The target is a YCII-related domain-containing protein from Corynebacterium.

Target sequence: MKYFAVHYQYADESPEIVALRPVHREWLAALGAADQLVGSGPYTDGQGGALIIIRLPETATVSDAEELMDEDPFSREKALEGRSIREWNPVLNVFRSPDEDLN

Starting nanobody, numbered sequentially along the chain: QVQLVESGGGSVQAGGSLRLSCAASGSTISNISVGWYRQAPGKQRELVAAISALGFIIYADFVKGRFTISRDNAKNTVYLQMNSLKPEDTAVYYCKAVDYDDDDFYNAKEYWGQGTQVTVSS

A model of the two together, with the target as the first chain:
């Protein structure tokens, strides 16, 4: 599996983000059912934004991750002030994976 | 407490079609995400398709428009329509339900079906 860190930029009190959050979470639930979502949550430091960690097949590129995240309701409705995606290596990982559930 | 039962598997020749069903009992799936997975002998289980409660859909790349996932909440069932089947589609197909309580993905509950065999001969 190849992992990507997705950083969303939006104002802490953005009305568009608040209105879209339920449908955004439903979209994240589809990624979860596909084992593509590792974790997601807003930053809590008052500056807004969120971190989303995803996983894709080993052959995936940052471009594949960009295409996936373009389908997020936040992206489709242009509610984000910015987004950056970087390949990430979980060298020390305490999150559960599908393979760990087989033990 | 969701129990899942897959059905609709069987043997078919290449180019044929099958429709798999994932019927839930014990709780409604109307607010739950469902995924189809497959596992061939000696291989790891892999995603085929997933659908959220509101109908957001993800397909694996190998599907390439050949399969369609859908849900019928009145029947508490998720379907996988498989067309243009190939011998490499031979596997046990599993459905998985994922219940995300209060947006807490860390504590999501997963339920697996027992699987249904699909065999595609040339």
């Amino acid at each position: 599996m190849k992992y990507f860190a997705v950083h969303y930029q939006y104002a802490d009190e953005s009305p568009e983000i608040v209105a879209l959050r339920p449908v955004h979470r439903e979209w994240l639930a589809a990624l979860g059912a596909a084992d593509q979502l590792v974790g997601s949550g807003p930053y809590t430091d008052g500056q807004g934004g969120a971190l989303i960690i995803i996983r894709l097949p080993e052959t995936a590129t940052v471009s594949d991750a960009e295409e996936l995240m373009d389908e997020d309701p936040f992206s489709r409705e242009k509610a984000l002030e910015g987004r950056s995606i970087r390949e990430w290596n979980p060298v020390l990982n305490v999150f559960r994976s599908p393979d760990e559930d087989l033990n | 407490q969701v129990q899942l039962v897959e059905s609709g598997g069987g043997s078919v020749q290449a180019g044929g079609s099958l429709r798999l069903s994932c019927a839930a009992s014990g709780s409604t799936i109307s607010n739950i995400s469902v995924g189809w997975y497959r596992q061939a002998p000696g291989k790891q289980r892999e995603l085929v398709a997933a659908i959220s409660a509101l109908g957001f859909i993800i397909y694996a790349d190998f599907v390439k428009g050949r399969f369609t996932i859908s849900r019928d909440n009145a029947k508490n069932t998720v379907y996988l329509q498989m067309n243009s089947l190939k011998p490499e589609d031979t596997a046990v197909y599993y459905c998985k339900a994922v219940d995300y309580d209060d947006d807490d993905f860390y504590n999501a509950k997963e339920y697996w079906g027992q699987g249904t065999q699909v065999t595609v001969s040339s």

All structures and binding changes described here are computed predictions, not experimental observations.

## Leucine at 56

The binder's Phe56, in CDR2, rests against the target's Val23, Glu26, Trp27 and Pro73. Is the interaction likely to be reinforced by Phe56Leu?

Prediction: No, likely undermined, and badly.

The variant has no reliable binding pose. Leucine is hydrophobic too, so the shape of the phenyl ring probably matters here.

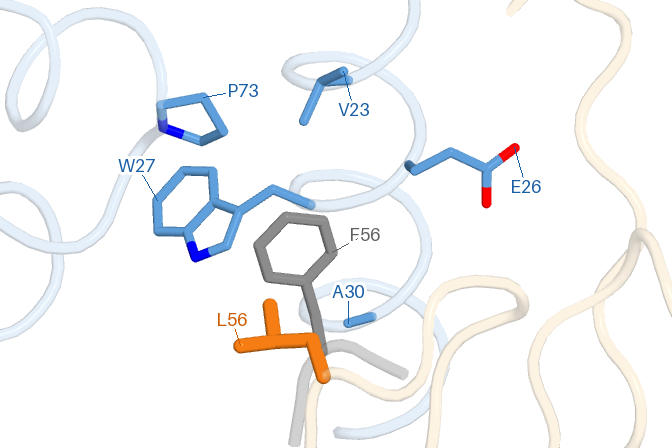
Phe56Leu beside target Val23, Glu26, Trp27 and Pro73, with the old side chain gray, the new one orange and target residues blue. In every panel, a dashed line is a polar contact in that particular model; the description keeps to bonds found in a majority of the models.

## Aspartate at 105

The binder's Phe105, in CDR3, only grazes the target's Arg25 and Leu37. Does Phe105Asp show enhanced affinity over the parent sequence, the best design so far?

Prediction: No, comparable.

Aspartate could in principle pair with Arg25, but it makes no lasting target contact. The ring apparently contributes little in this design, and the parent stays.

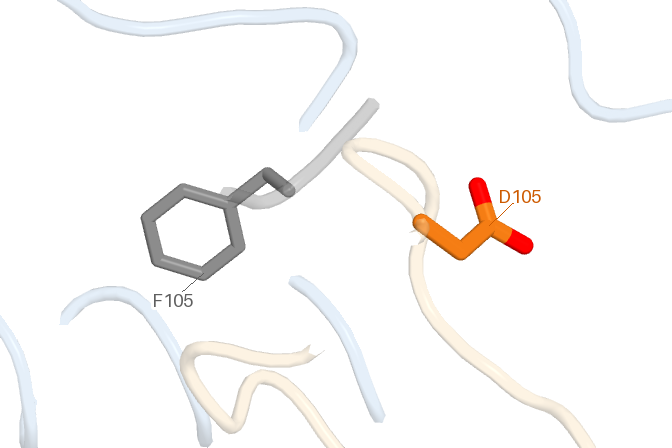
Phe105Asp, with the old binder overlaid on the new pose and no target residue near enough to draw.

## Tyrosine at 96

The binder's Lys96, in CDR3, forms a salt bridge with Asp35 in a target loop. Does Lys96Tyr gain or lose affinity?

Prediction: It loses a great deal.

No convincing pose emerges. Tyrosine removes the positive charge and introduces a bulky ring, and either could be responsible.

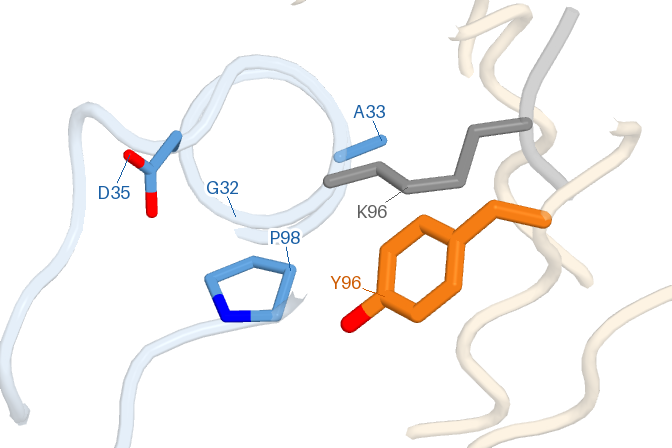
Lys96Tyr near target Gly32, Ala33, Asp35 and Pro98.

## Tryptophan at 56

Phe56Trp enlarges the binder ring that lies on the target's Val23, Glu26, Trp27 and Pro73. What is the verdict?

Prediction: Detrimental.

The drop is clear, though smaller than with leucine, and the pose is uncertain. Aromatic character alone seems insufficient, perhaps because the larger indole fits this patch poorly.

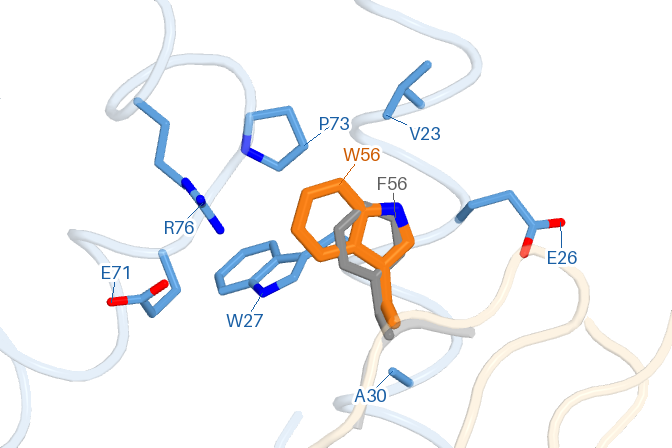
Phe56Trp among target residues including Val23, Trp27, Glu71 and Pro73.

## Histidine at 56

Phe56His offers the same target patch, around Trp27 and Pro73, a smaller, more polar ring. Is this likely to strengthen the interaction?

Prediction: No, likely much weakened.

The variant cannot be placed with confidence. Histidine's nitrogens need hydrogen-bond partners, which this largely nonpolar surface may not supply.

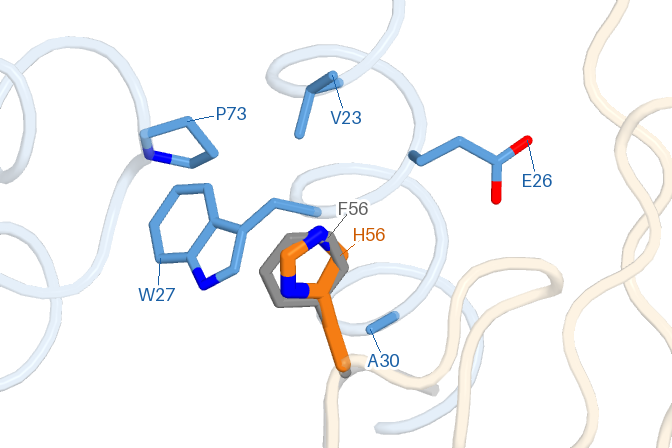
Phe56His beside target Val23, Glu26, Trp27 and Pro73.

## Arginine at 105

Phe105Arg puts a positive charge where the binder lightly brushes the target's Arg25 and Leu37. Is affinity enhanced over the parent sequence?

Prediction: No, it is comparable.

The new arginine sits near the like-charged Arg25 with no evident net penalty. Since neither charge changes the outcome, this position is probably only loosely engaged in the current parent, which is retained.

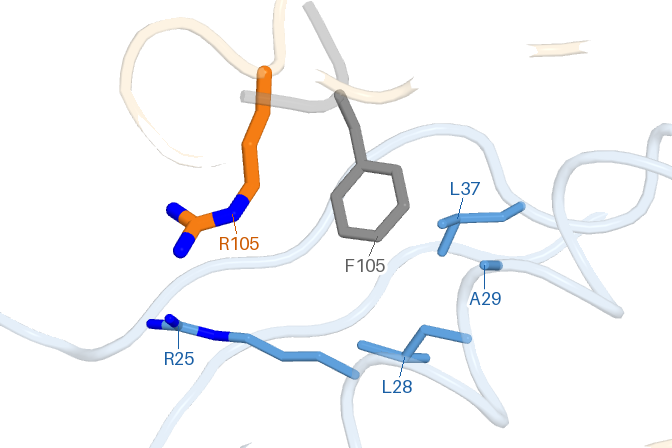
Phe105Arg near target Arg25, Leu28, Ala29 and Leu37.

## Phenylalanine at 58

The binder's Ile58, in CDR2, packs against Ala30, Leu31 and Ala34 on a target helix. Does Ile58Phe gain or lose affinity?

Prediction: It loses affinity heavily.

There is no dependable pose. The target's short alanine side chains let the binder approach closely, which probably leaves room for isoleucine but not for a rigid ring.

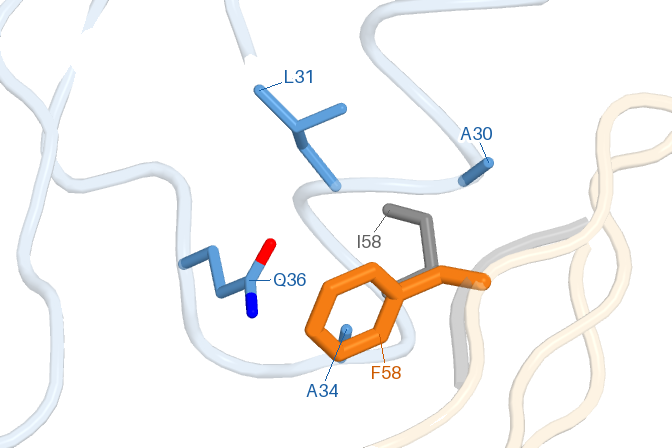
Ile58Phe overlaid on the parent's pose, near target Ala30, Leu31, Ala34 and Gln36.

## Asparagine at 56

Phe56Asn swaps the binder ring covering the target's Val23, Glu26, Trp27 and Pro73 for a small amide. Verdict?

Prediction: Detrimental.

The pose is again unreliable, plausibly because the ring's packing is lost. The contacts do not explain why asparagine fares less badly than leucine or histidine.

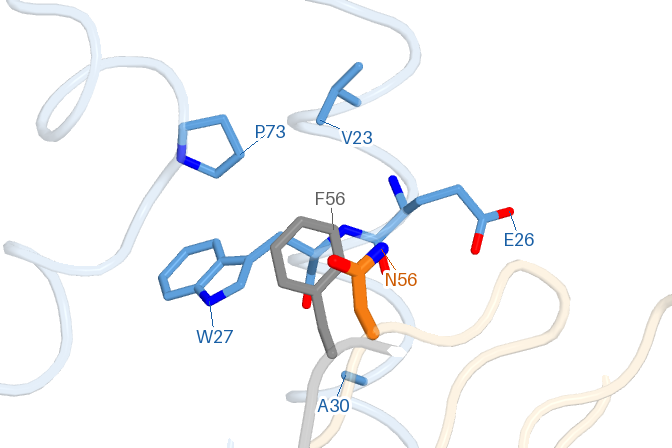
Phe56Asn beside target Val23, Glu26, Trp27 and Pro73.

## Glycine at 53

The binder's Ala53, in CDR2, hydrogen-bonds through its backbone to the target's Glu26. Is Ala53Gly likely to reinforce the interaction?

Prediction: No, likely left as is.

Glycine keeps that bond, which needs no side chain. The methyl group looks dispensable, but removing it brings no advantage, so Ala53 remains.

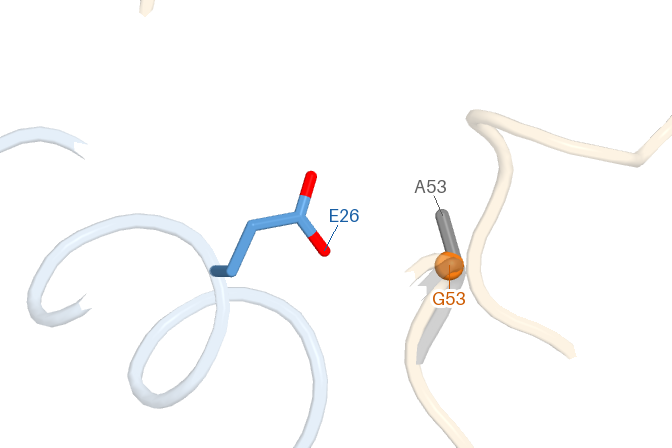
Ala53Gly next to target Glu26.

## Tryptophan at 33

The binder's Ser33, in CDR1, touches the target's Ala29 and hydrogen-bonds to its backbone. Does Ser33Trp bind more tightly than the parent sequence?

Prediction: No, affinity is sharply diminished.

No credible pose is found. A residue this close to the helix backbone probably has no space for an indole.

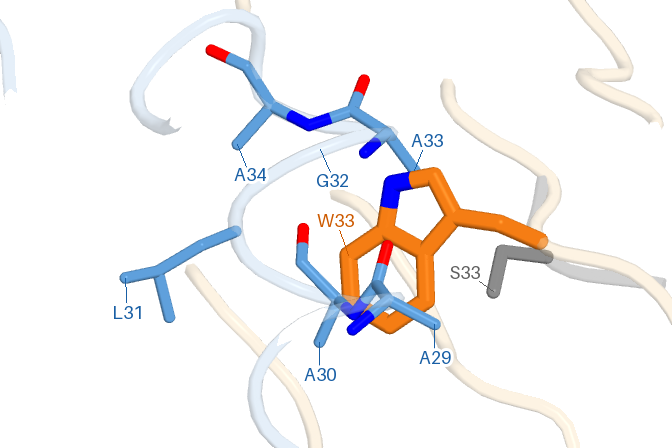
Ser33Trp overlaid on the parent's pose, against target Ala29 through Ala34.

## Arginine at 56

Phe56Arg places a long, charged side chain where the binder meets the target's Val23, Glu26, Trp27 and Pro73. Is affinity gained or lost?

Prediction: Lost, by a wide margin.

Despite the nearby acidic Glu26, the variant finds no trustworthy pose. Together, the mutations here suggest that the patch needs both the shape and the nonpolar character of phenylalanine.

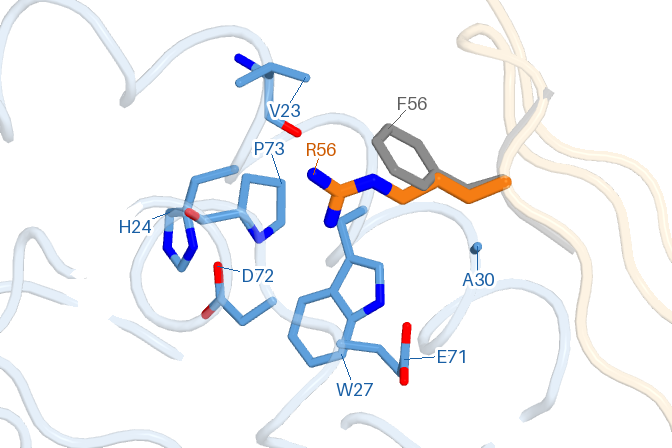
Phe56Arg overlaid on the parent's pose, near target Val23, Trp27, Glu71 and Pro73.

## Alanine at 33

Ser33Ala removes the binder hydroxyl that bonds to the backbone of the target's Ala29. What is the verdict?

Prediction: Beneficial.

Alanine still packs on Ala29, and elsewhere the binder's Tyr106 gains contact with the target's Pro98. A small nonpolar group may suit this tight spot, since a buried hydroxyl must give up its water and one hydrogen bond may not repay the cost. This variant becomes the parent sequence.

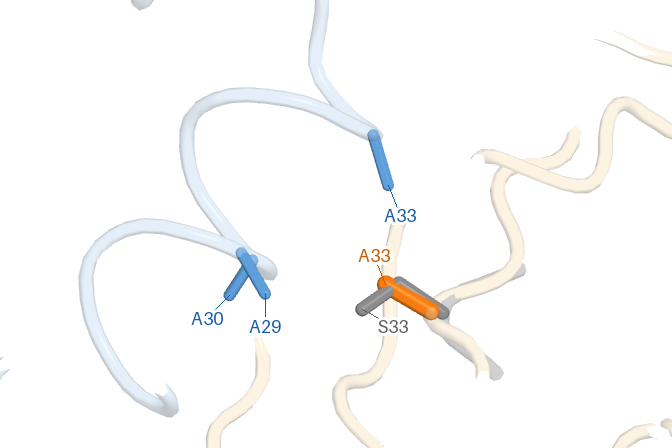
Ser33Ala facing target Ala29, Ala30 and Ala33.

## Proline at 104

The binder's Asp104, in CDR3, has no consistent target contact. Is adding Asp104Pro likely to reinforce the interaction?

Prediction: No, likely unchanged.

Proline makes no stable contact either. It can stiffen a loop, but neither that nor the lost charge seems to matter here, and the mutation is not kept.

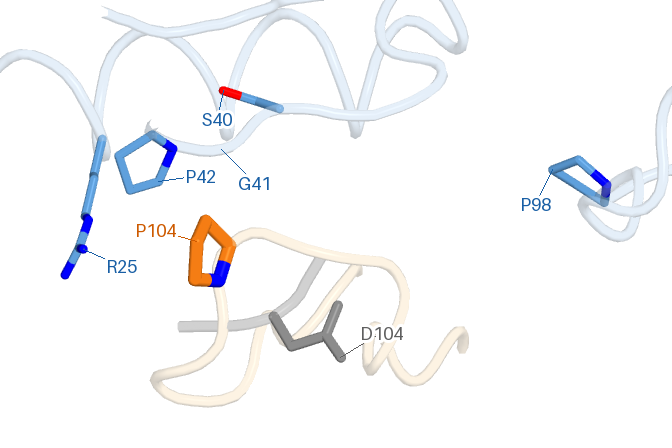
Asp104Pro with target Arg25, Ser40, Gly41, Pro42 and Pro98.

## Phenylalanine at 32

The binder's Ile32, in CDR1, makes no persistent contact with the target. Does Ile32Phe show enhanced affinity over the parent sequence?

Prediction: Yes, enhanced.

Phenylalanine does not engage the target either, so the contacts leave the gain unexplained. An effect on the binder's own loop packing is one possibility. Ile32Phe joins Ser33Ala in the parent sequence.

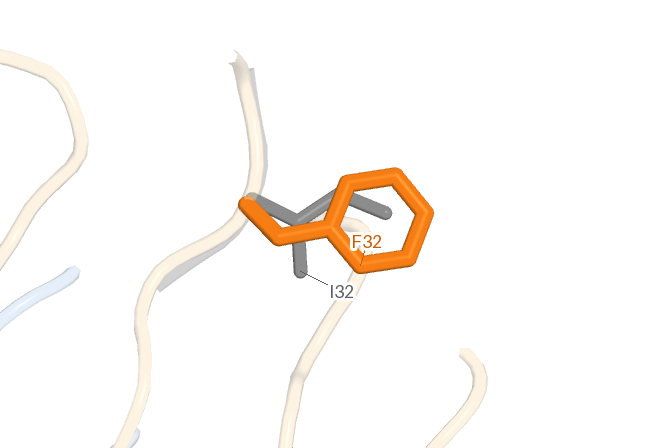
Ile32Phe, with no target residue close enough to show.

## Tryptophan at 105

In the current parent, the binder's Phe105 packs against the target's Arg25, Leu28 and Leu37. Does Phe105Trp gain or lose affinity?

Prediction: It gains a great deal.

Tryptophan lies on the target's Leu28, Ala29 and Leu37. Its broad ring probably covers this hydrophobic patch more fully than phenylalanine, something neither charged side chain offered, although those were tested on an earlier parent. The mutation is carried forward.

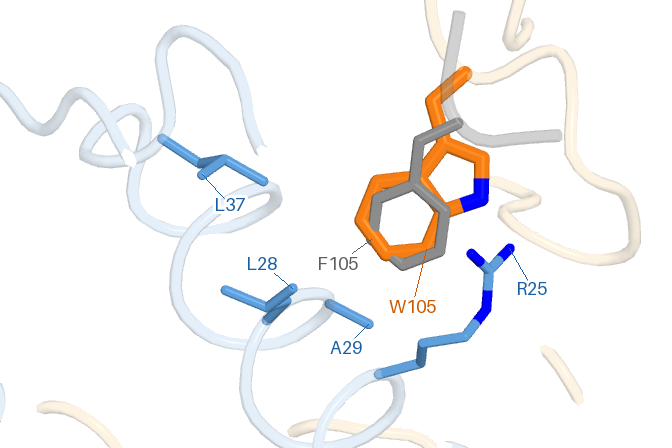
Phe105Trp with target Arg25, Leu28, Ala29 and Leu37.

## Alanine at 54

The binder's Leu54, in CDR2, packs on the target's Glu26 and hydrogen-bonds to it through the backbone. Verdict on Leu54Ala?

Prediction: Neutral.

Alanine preserves both interactions, suggesting that the outer part of leucine adds little. The parent keeps Leu54.

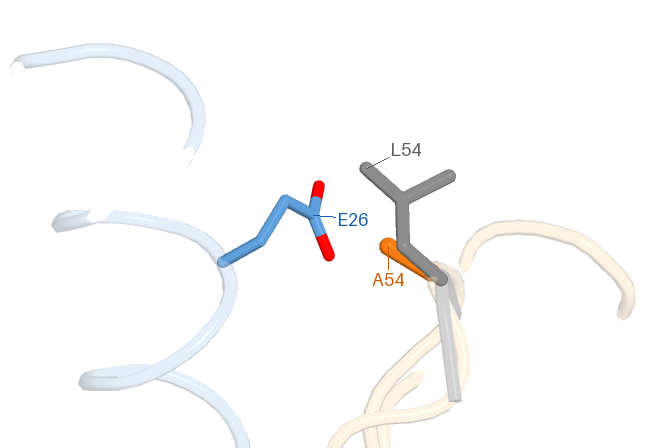
Leu54Ala next to target Glu26.

## What the predictions favor

The best design is Ile32Phe/Ser33Ala/Phe105Trp, with a confidently modelled interface and far better predicted binding than the starting nanobody.

Final sequence: QVQLVESGGGSVQAGGSLRLSCAASGSTISNFAVGWYRQAPGKQRELVAAISALGFIIYADFVKGRFTISRDNAKNTVYLQMNSLKPEDTAVYYCKAVDYDDDDWYNAKEYWGQGTQVTVSS

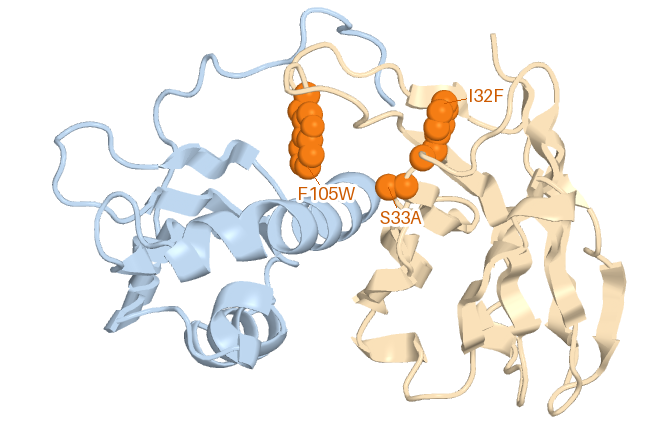
The final complex, with the target pale blue, the binder pale orange and the mutated side chains as orange spheres.

The predictions favor a close, largely nonpolar fit along the target's helical surface from Val23 to Ala34. On the binder, that means phenylalanine at 56 against the target's Trp27 and Pro73, isoleucine at 58, alanine at 33 against the target's Ala29, and tryptophan at 105 over the target's Leu28 and Leu37. Phenylalanine is also preferred at binder position 32, for reasons that remain unclear.

Polar contacts complete the modelled interface. The binder's Tyr37 and Tyr100 hydrogen-bond to the target backbone and its Asp103 pairs with the target's Arg25, though none of these was varied. The binder's CDR2 backbone bonds to the target's Glu26, and smaller side chains are tolerated at 53 and 54. Lysine is favored over tyrosine at 96, but in the final model it packs on the target's Ala33 without the original salt bridge, so charge may not be the whole reason.

The predictions argue against bulky rings at binder positions 33, 58 and 96, and against every replacement tried for Phe56. Extra size pays at 105, where there appears to be nonpolar surface left to cover, while adding a charge there brings no predicted gain.